Designing a minibinder against a Paenibacillus DUF1877 domain-containing protein

Target sequence: MGMIGIYVAISEEEARQLADGQLLPDDMELYERDDQLDIDKSWQAISFVLTGELAGGSPPLSYAVPTIGELLLDYGDYGAFYLLPAQLAEAAQALSEISEEEFHNLYVQHSPIEHQIYPVTEGEDPKELLDYLEHHFTALVAYYRRAAERGQGMLFYIA

Starting binder, 85 residues: RRRSPSRQLVRLILFMIDQMLDQFKRSPKTKKNLKIRIAVLEKYLKILEEMLENADPEEAEMLEEMIEILEEVIEELEEEIEEQQ

Folding the sequences together gives this model.
Amino acid sequence: MGMIGIYVAISEEEARQLADGQLLPDDMELYERDDQLDIDKSWQAISFVLTGELAGGSPPLSYAVPTIGELLLDYGDYGAFYLLPAQLAEAAQALSEISEEEFHNLYVQHSPIEHQIYPVTEGEDPKELLDYLEHHFTALVAYYRRAAERGQGMLFYIA
Amino acid sequence: RRRSPSRQLVRLILFMIDQMLDQFKRSPKTKKNLKIRIAVLEKYLKILEEMLENADPEEAEMLEEMIEILEEVIEELEEEIEEQQ
């Protein structure tokens, strides 16, 4: 029943080929890659904290968890989404500007607990959820920054 | 012609809605909580309606069915709020 969000940093050429329809995610052997990030079930709640939207939102913050829109590719049960290097660089910059204190403030402001955003359950401890989301958000920012420094794009999917 | 949403995207959005509706059954029914639920359901309705604009016939049937369900849930919640004064 749990659904996990997975990021794979991809080369500029791979990103371009995905965008041009010359490369399919099924041919990339994504599950065999050593360089990937798993943010567990945190993907919708992180996106909601950052954007205030249930899905999507305004770029560049919506690029943190791309789940709806025109960047969708056929893959797995829920699709895959890609970012070109320019989009990834923009996202990495914007995400890096969000301090832990600001993430906490957005968490309070948007309140995934009150809105029952996946994976919130009955009786959720607000502090434990915040710590869980902060942990994965910190990892996500670091992953995006490393990919941006290498001129890479990104692919995201839910397994 | 027009691009339609993939079945995979429809499946994801429906999963998110089903998870939320399941949690609604387990949560306290305070007037504040009921108003928040309505606001969330209305945001999901907007998403479904936007997806419907480009849906193929099978996707459209699935989306329309969920839209009807959400509209019925909203009506029930509004009635419950009214009963609480």
């Amino acid at each position: 029943m749990g659904m996990i969000g997975i990021y794979v940093a991809i080369s500029e050429e791979e990103a371009r080929q995905l965008a041009d329809g010359q490369l399919l995610p099924d041919d990339m052997e994504l599950y065999e890659r050593d360089d990937q990030l798993d943010i567990d079930k945190s993907w919708q709640a992180i996106s909601f904290v950052l954007t205030g939207e249930l899905a999507g939102g305004s770029p560049p913050l919506s690029y943190a968890v791309p789940t709806i829109g025109e960047l969708l590719l056929d893959y797995g049960d829920y699709g895959a989404f890609y970012l070109l290097p320019a989009q990834l660089a923009e996202a990495a910059q914007a995400l890096s500007e969000i301090s832990e204190e600001e993430f906490h403030n957005l968490y309070v402001q948007h309140s995934p607990i009150e809105h029952q955003i996946y994976p919130v359950t009955e009786g959720e401890d607000p502090k434990e959820l915040l710590d869980y989301l902060e942990h994965h958000f910190t990892a996500l920012v670091a992953y995006y920054r490393r990919a941006a420094e290498r001129g890479q794009g990104m692919l995201f999917y839910i397994a | 012609r027009r691009r339609s949403p993939s079945r995979q995207l429809v499946r994801l959005i429906l999963f998110m809605i089903d998870q939320m509706l399941d949690q609604f059954k387990r949560s306290p029914k305070t007037k504040k909580n009921l108003k928040i639920r309505i606001a969330v359901l209305e945001k999901y309705l907007k998403i479904l309606e936007e997806m419907l604009e480009n849906a193929d016939p099978e996707e459209a049937e699935m989306l329309e069915e969920m839209i009807e369900i959400l509209e019925e849930v909203i009506e029930e919640l509004e009635e419950e709020i009214e009963e609480q004064q």

The binder's first helix lay across a site running from the target's acidic loop around Asp74, past a hydrophobic patch formed by Trp43, Thr67, Tyr78 and Ile158, to the loop spanning Gln116 to Glu122. Its second helix met target Leu54, Glu114 and His115. All structures and effects on binding here are presumably reasonable guesses from a prediction model, not measurements. Each candidate was compared with the reference, the best design up to that point, and substitutions always refer to the binder.

The first candidate combined Q23L and Y44D. Binder Gln23 had hydrogen-bonded to the backbone of target Glu122, while Tyr44 had bonded to target Gln44 and rested on Leu54. The pair was predicted to be very harmful, and no reliable pose emerged. Leucine cannot make side-chain hydrogen bonds and aspartate puts charge beside a nonpolar residue, so either could have been responsible.

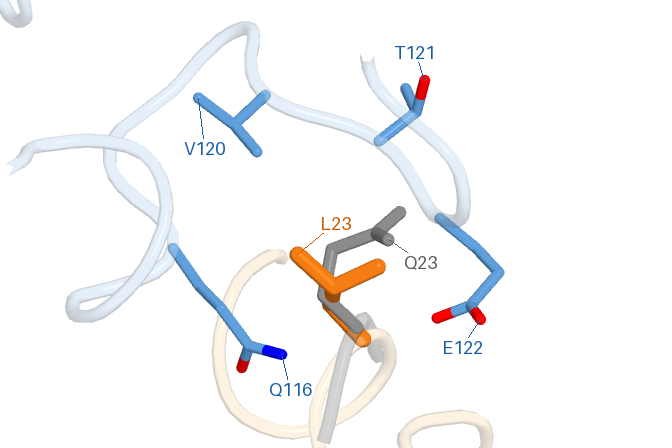
Q23L overlaid on the earlier pose near target Gln116 and Glu122, with the old side chain gray, the new one orange and target residues blue. These views use one predicted model apiece and draw its polar contacts as dashes; the discussion ignores those that don't recur across predictions.

Next came R11K and M20I. Binder Arg11 had bonded to the backbone of target Asp77 and lain against Tyr78, whereas Met20 only grazed target Gln116. This candidate ranked far worse, with no trustworthy placement. Lysine keeps the charge but lacks arginine's flat hydrogen-bonding group, one possible explanation.

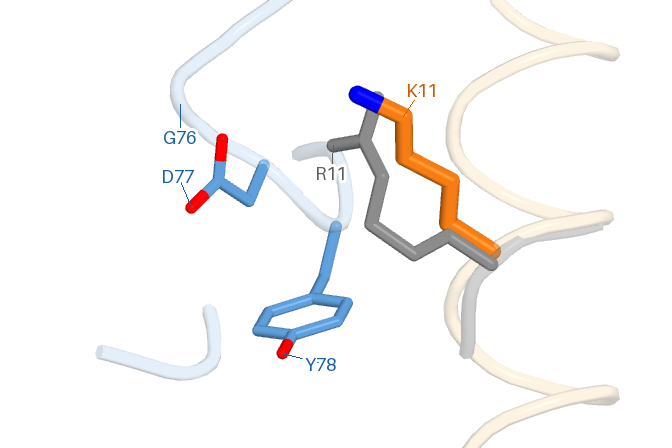
R11K beside target Gly76, Asp77 and Tyr78.

M20N alone replaced that same methionine at the edge of target Gln116. It was predicted to be beneficial and became the reference. Asn20 hydrogen-bonded to the backbone of target His115 and Gln116, and binder Gln23 now leaned on Gln116. A short amide probably suited this exposed backbone, to which methionine had little to offer.

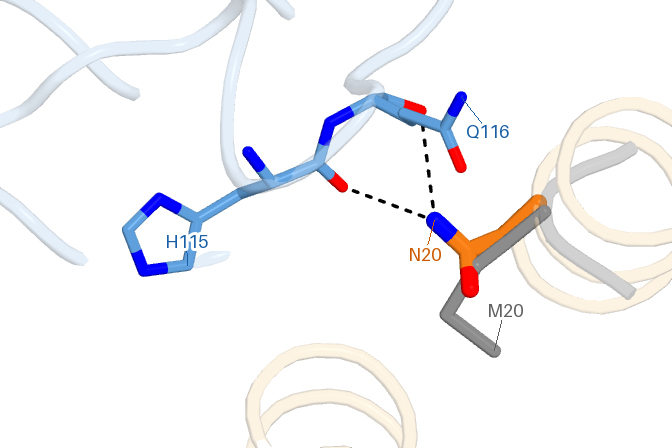
M20N beside target His115 and Gln116.

F24L and S27R changed two binder neighbors of target Gln116: Phe24 had packed against it, and Ser27 now only brushed it. The pair was predicted to be strongly deleterious. No dependable pose was found, leaving open whether the lost ring or the longer, charged side chain mattered more.

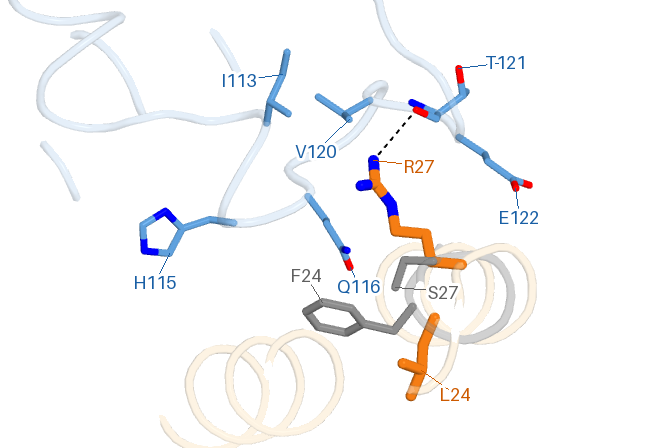
S27R and F24L near target Gln116, Thr121 and Glu122.

S27Y put an aromatic ring in place of the same lightly engaged serine. It ranked far worse. Tyr27 reached target Gln116, Thr121 and Glu122, but binder Asn20 lost its bond to target His115, and binder Leu12 and Phe15 left target Trp43 and Tyr118, respectively. Bulk here may have disturbed the seating of the whole helix.

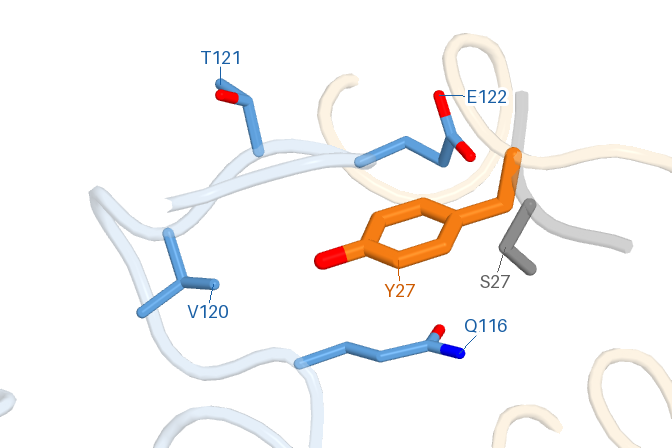
S27Y near target Gln116, Thr121 and Glu122.

P5A and Q19H acted at distant points on the first helix, where Pro5 had touched target Leu72 and Gln19 target Tyr118. Together they were predicted to be very helpful, and both entered the reference. Ala5 contacted target Leu72 and Leu73, while His19 lay against target Tyr118 and Pro119 and bonded to the Val120 backbone. Binder Arg26 and Ser27 also engaged target Glu122, and the Phe24 backbone bonded to Gln116. Histidine's ability both to pack and to hydrogen-bond may have suited this loop, though its share could not be separated from alanine's.

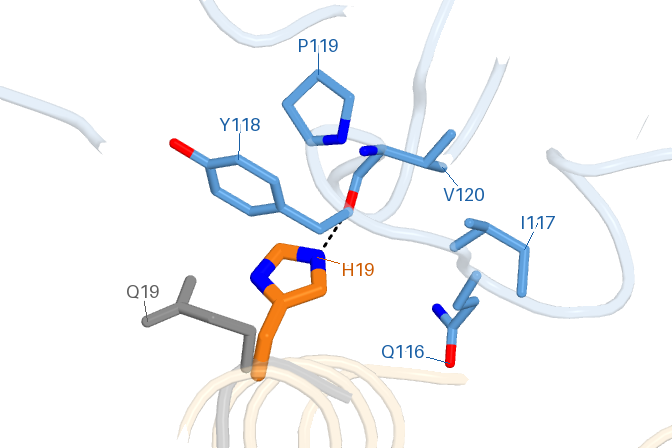
Q19H beside target Tyr118, Pro119 and Val120.

The next candidate carried L9F, R37K, Y44L and I47H. Binder Leu9 had touched target Ile68 and Leu72, Arg37 had bonded to target Gln116, Tyr44 had met target Gln44 and Leu54, and Ile47 had been peripheral. The set ranked far worse and could not be placed with confidence. Crowding at position 9 or the missing tyrosine hydroxyl might have contributed.

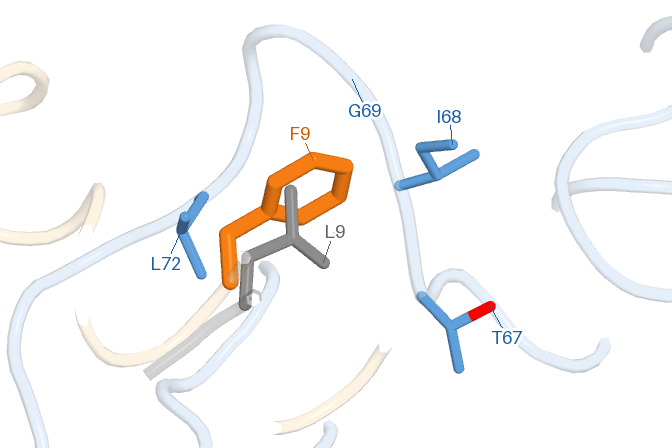
L9F near target Thr67, Ile68 and Leu72.

Q8R, L9N, S27T and R37Q followed. Binder Gln8 had bonded to target Asp74 and the Gly76 backbone, and Leu9 had rested on target Ile68 and Leu72. Ser27 and Arg37 had both bonded to target Gln116, the serine also to Glu122. The combination ranked better, and all four were carried forward. Arg8 formed a salt bridge with target Asp74 and kept the Gly76 bond, Asn9 bonded to the backbone of target Thr67, and binder Ser4 gained a bond to Asp74. Thr27 kept only the Gln116 bond, Gln37 had no lasting contact, and binder Asn20 and Phe24 lost their bonds to Gln116. Better pairing around the acidic loop plausibly outweighed these losses.

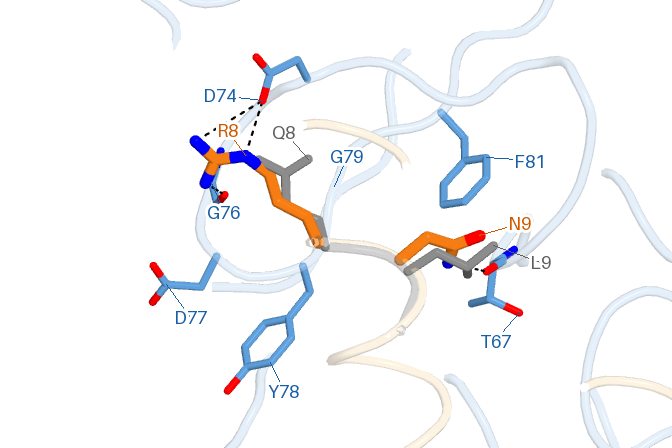
Q8R and L9N near target Thr67, Asp74, Gly76 and Tyr78.

R1H changed the binder's terminal arginine, which had lain against target Asp74. It was predicted to be neutral and was not kept. His1 scarcely reached the aspartate, suggesting that the original contact contributed little.

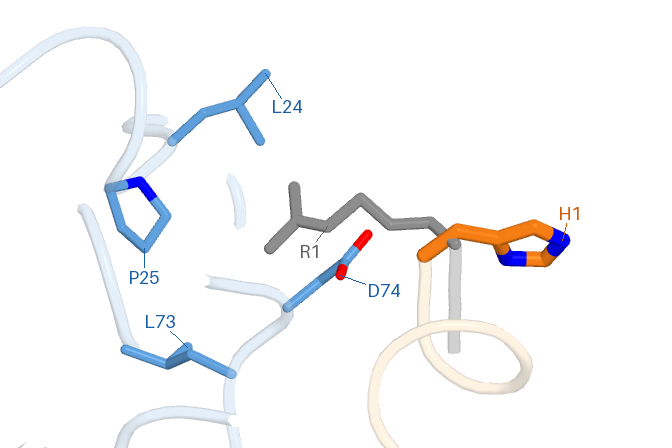
R1H near target Leu73 and Asp74.

S6G, L12N, Q23S and F24S were tested together. Binder Ser6 and Phe24 had been marginal, but Leu12 had sat among target Trp43, Thr67, Tyr78 and Ile158, and Gln23 had spanned target Gln116, Thr121 and Glu122. The candidate was predicted to be very harmful and gave no reliable pose. A polar amide in the hydrophobic patch was a likely cause, although glycine can also weaken a helix.

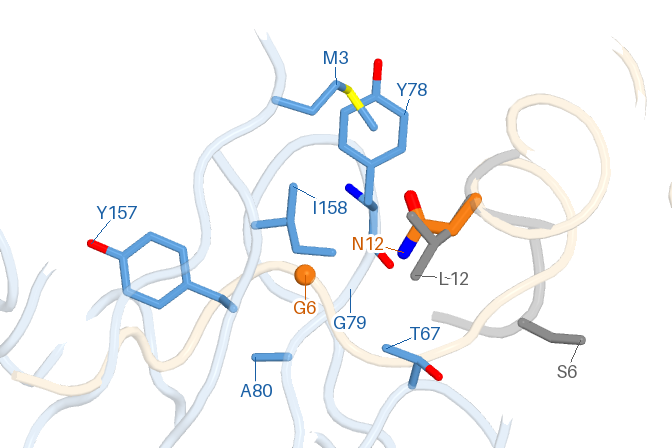
L12N and S6G overlaid on the earlier pose near target Thr67, Tyr78 and Ile158.

L12M changed only that leucine in the hydrophobic patch. It was predicted to be harmless, and the reference stood. Met12 kept the same partners, although binder Phe15 lost touch with target Trp43. The patch apparently accepted another nonpolar side chain of similar size.

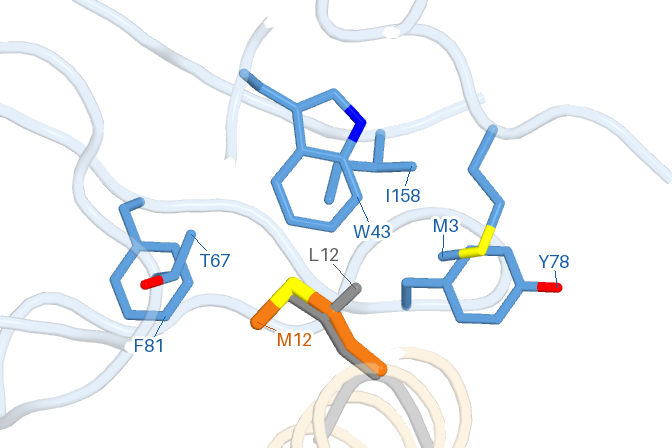
L12M among target Trp43, Thr67, Tyr78 and Ile158.

R26Q, I36Y, K43L and Y44F mostly altered the second helix. Binder Arg26 had touched target Glu122, and Ile36 target Glu114 and His115. Lys43 had bonded to the target's Gly52 backbone and formed a salt bridge with Glu53, and Tyr44 had bonded to target Gln44. The set ranked worse. Tyr36 kept the same partners, Gln26 largely let go, and Leu43 and Phe44 retained only packing on target Leu54. New bonds from the first helix to target Gln116 and Glu122 seemingly did not make up for the lost polar contacts.

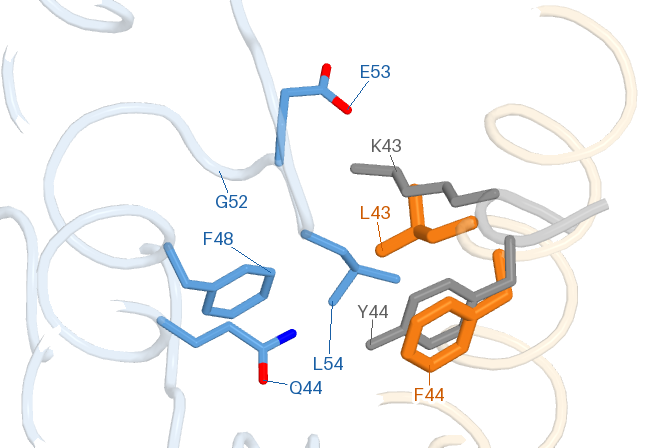
K43L and Y44F near target Gln44, Glu53 and Leu54.

H19W, N20L, Q23S and K43F replaced binder residues that had bonded to the target backbone at Val120, His115, Glu122 and Gly52, respectively. They were predicted to be strongly deleterious. The pose shifted, the first three new residues found no stable partners, and Phe43 only skimmed target Leu54. Those backbone bonds had probably helped fix the binder's position.

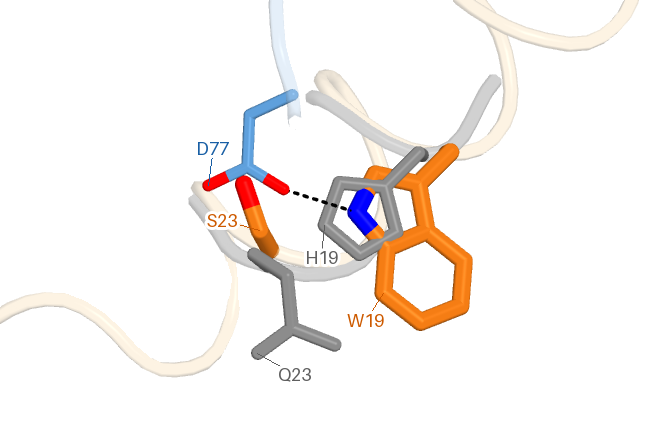
H19W and Q23S with target Asp77, the old binder overlaid on the new pose.

R1E reversed the charge of the binder's terminal residue, which had contacted target Asp74. It ranked about the same and was not adopted. Glu1 made only glancing contact, as histidine had, perhaps because a free chain end can easily turn away.

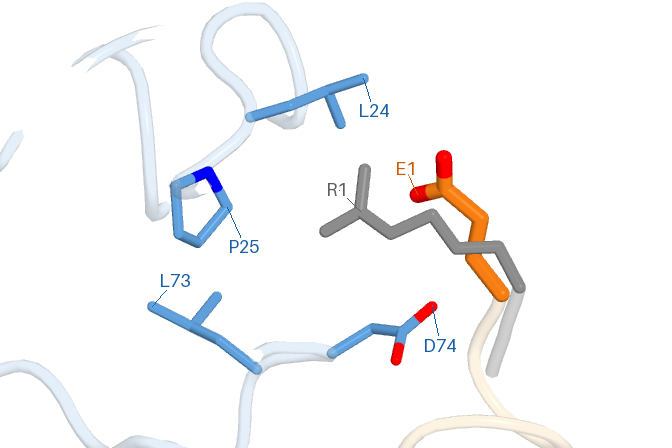
R1E near target Leu73 and Asp74.

R1L, A5D, L12V and Q23I came next. Binder Arg1 and Ala5 had both touched target Asp74, Leu12 had occupied the hydrophobic patch, and Gln23 had bonded to the target's Glu122 backbone. The set was predicted to be harmful. Leu1 moved to target Leu24 and Val12 kept leucine's partners, but Asp5 sat close to the like-charged target Asp74, and Ile23 packed without the backbone bond. Repulsion and the lost bond were both plausible causes.

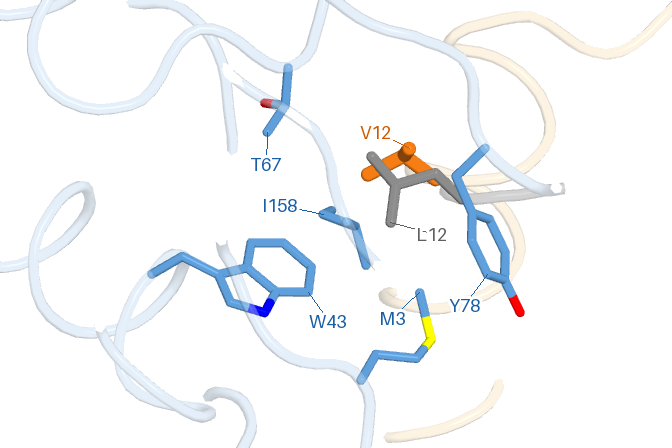
L12V among target Trp43, Thr67, Tyr78 and Ile158.

L12Q and H19R replaced the binder's leucine in the hydrophobic patch and its histidine against target Tyr118, Pro119 and Val120. The pair ranked far worse, with no dependable pose. As with asparagine, a polar residue at position 12 may have been costly to bury, but neither was tested alone.

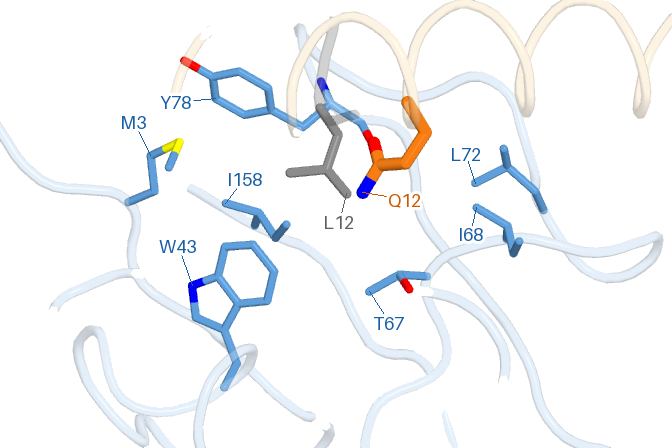
L12Q near target Trp43, Thr67, Tyr78 and Ile158.

M16F came with I47V. Binder Met16 had packed against target Trp43, Gln44 and Thr67, while Ile47 had hardly reached target Leu54 and Ala55. The pair was predicted to be very harmful. Val47 touched target Ala55, but Phe16 missed Thr67, binder Phe15 left target Trp43, and binder Val40 left target Leu54. A rigid ring may have fitted less well than flexible methionine.

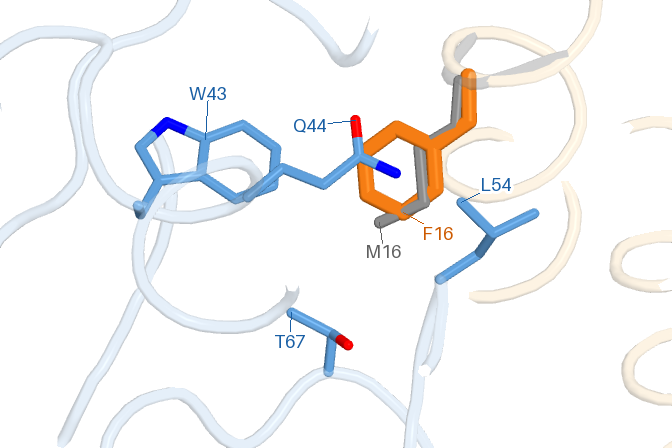
M16F near target Trp43, Gln44 and Thr67.

A5L and N20R enlarged binder Ala5, which had nestled against target Leu72, Leu73 and Asp74, and Asn20, which had bonded to the target's His115 backbone. This candidate ranked far worse. Arg20 bonded to the backbone of target His115 and Gln116, but Leu5 made only faint contact, and binder Arg8 lost its packing on target Gly76, Asp77 and Tyr78. The larger side chains may have displaced the helix from the acidic loop.

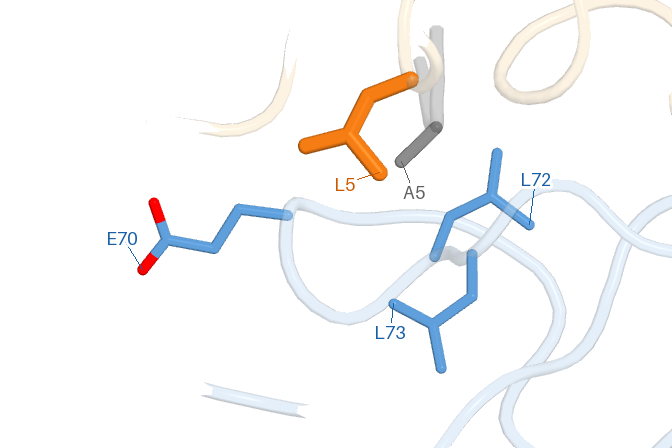
A5L near target Glu70, Leu72 and Leu73, the old binder overlaid on the new pose.

The best design overall was the eighth candidate, carrying P5A, Q8R, L9N, Q19H, M20N, S27T and R37Q. It ranked far better than the start, and its interface was predicted with confidence.

Final sequence: RRRSASRRNVRLILFMIDHNLDQFKRTPKTKKNLKIQIAVLEKYLKILEEMLENADPEEAEMLEEMIEILEEVIEELEEEIEEQQ

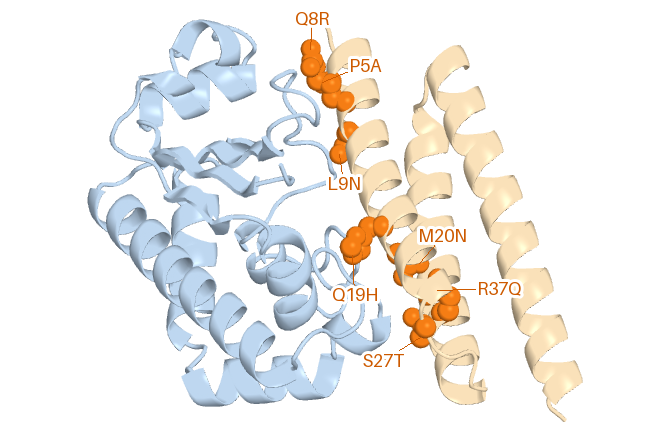
The final complex, with the target pale blue, the binder pale orange and side chains that differ from the start as orange spheres.

The predictions favored a binder with a nonpolar center and polar anchors on either side. At the center, leucine or methionine at binder position 12, alongside Phe15 and Met16, covered the patch around target Trp43. Toward the target's acidic loop, the favored set was a small Ala5, Arg8 paired with target Asp74, and Asn9 and Arg11 bonding to backbone. At the other end, binder His19, Asn20 and Gln23 bonded to the target backbone between His115 and Glu122, with a small hydroxyl-bearing residue at position 27. On the second helix, Lys43 and Tyr44 combined packing on target Leu54 with polar bonds. Binder position 1 tolerated either charge.

The clearest thing to avoid was bulk at position 27, where tyrosine alone was predicted to be very harmful. With less certainty, because they were tested only in combination, the predictions also disfavored polar residues at position 12, a large or acidic residue at 5, an aromatic ring at 16, and nonpolar replacements for the hydrogen-bonding residues at 20, 23, 43 and 44.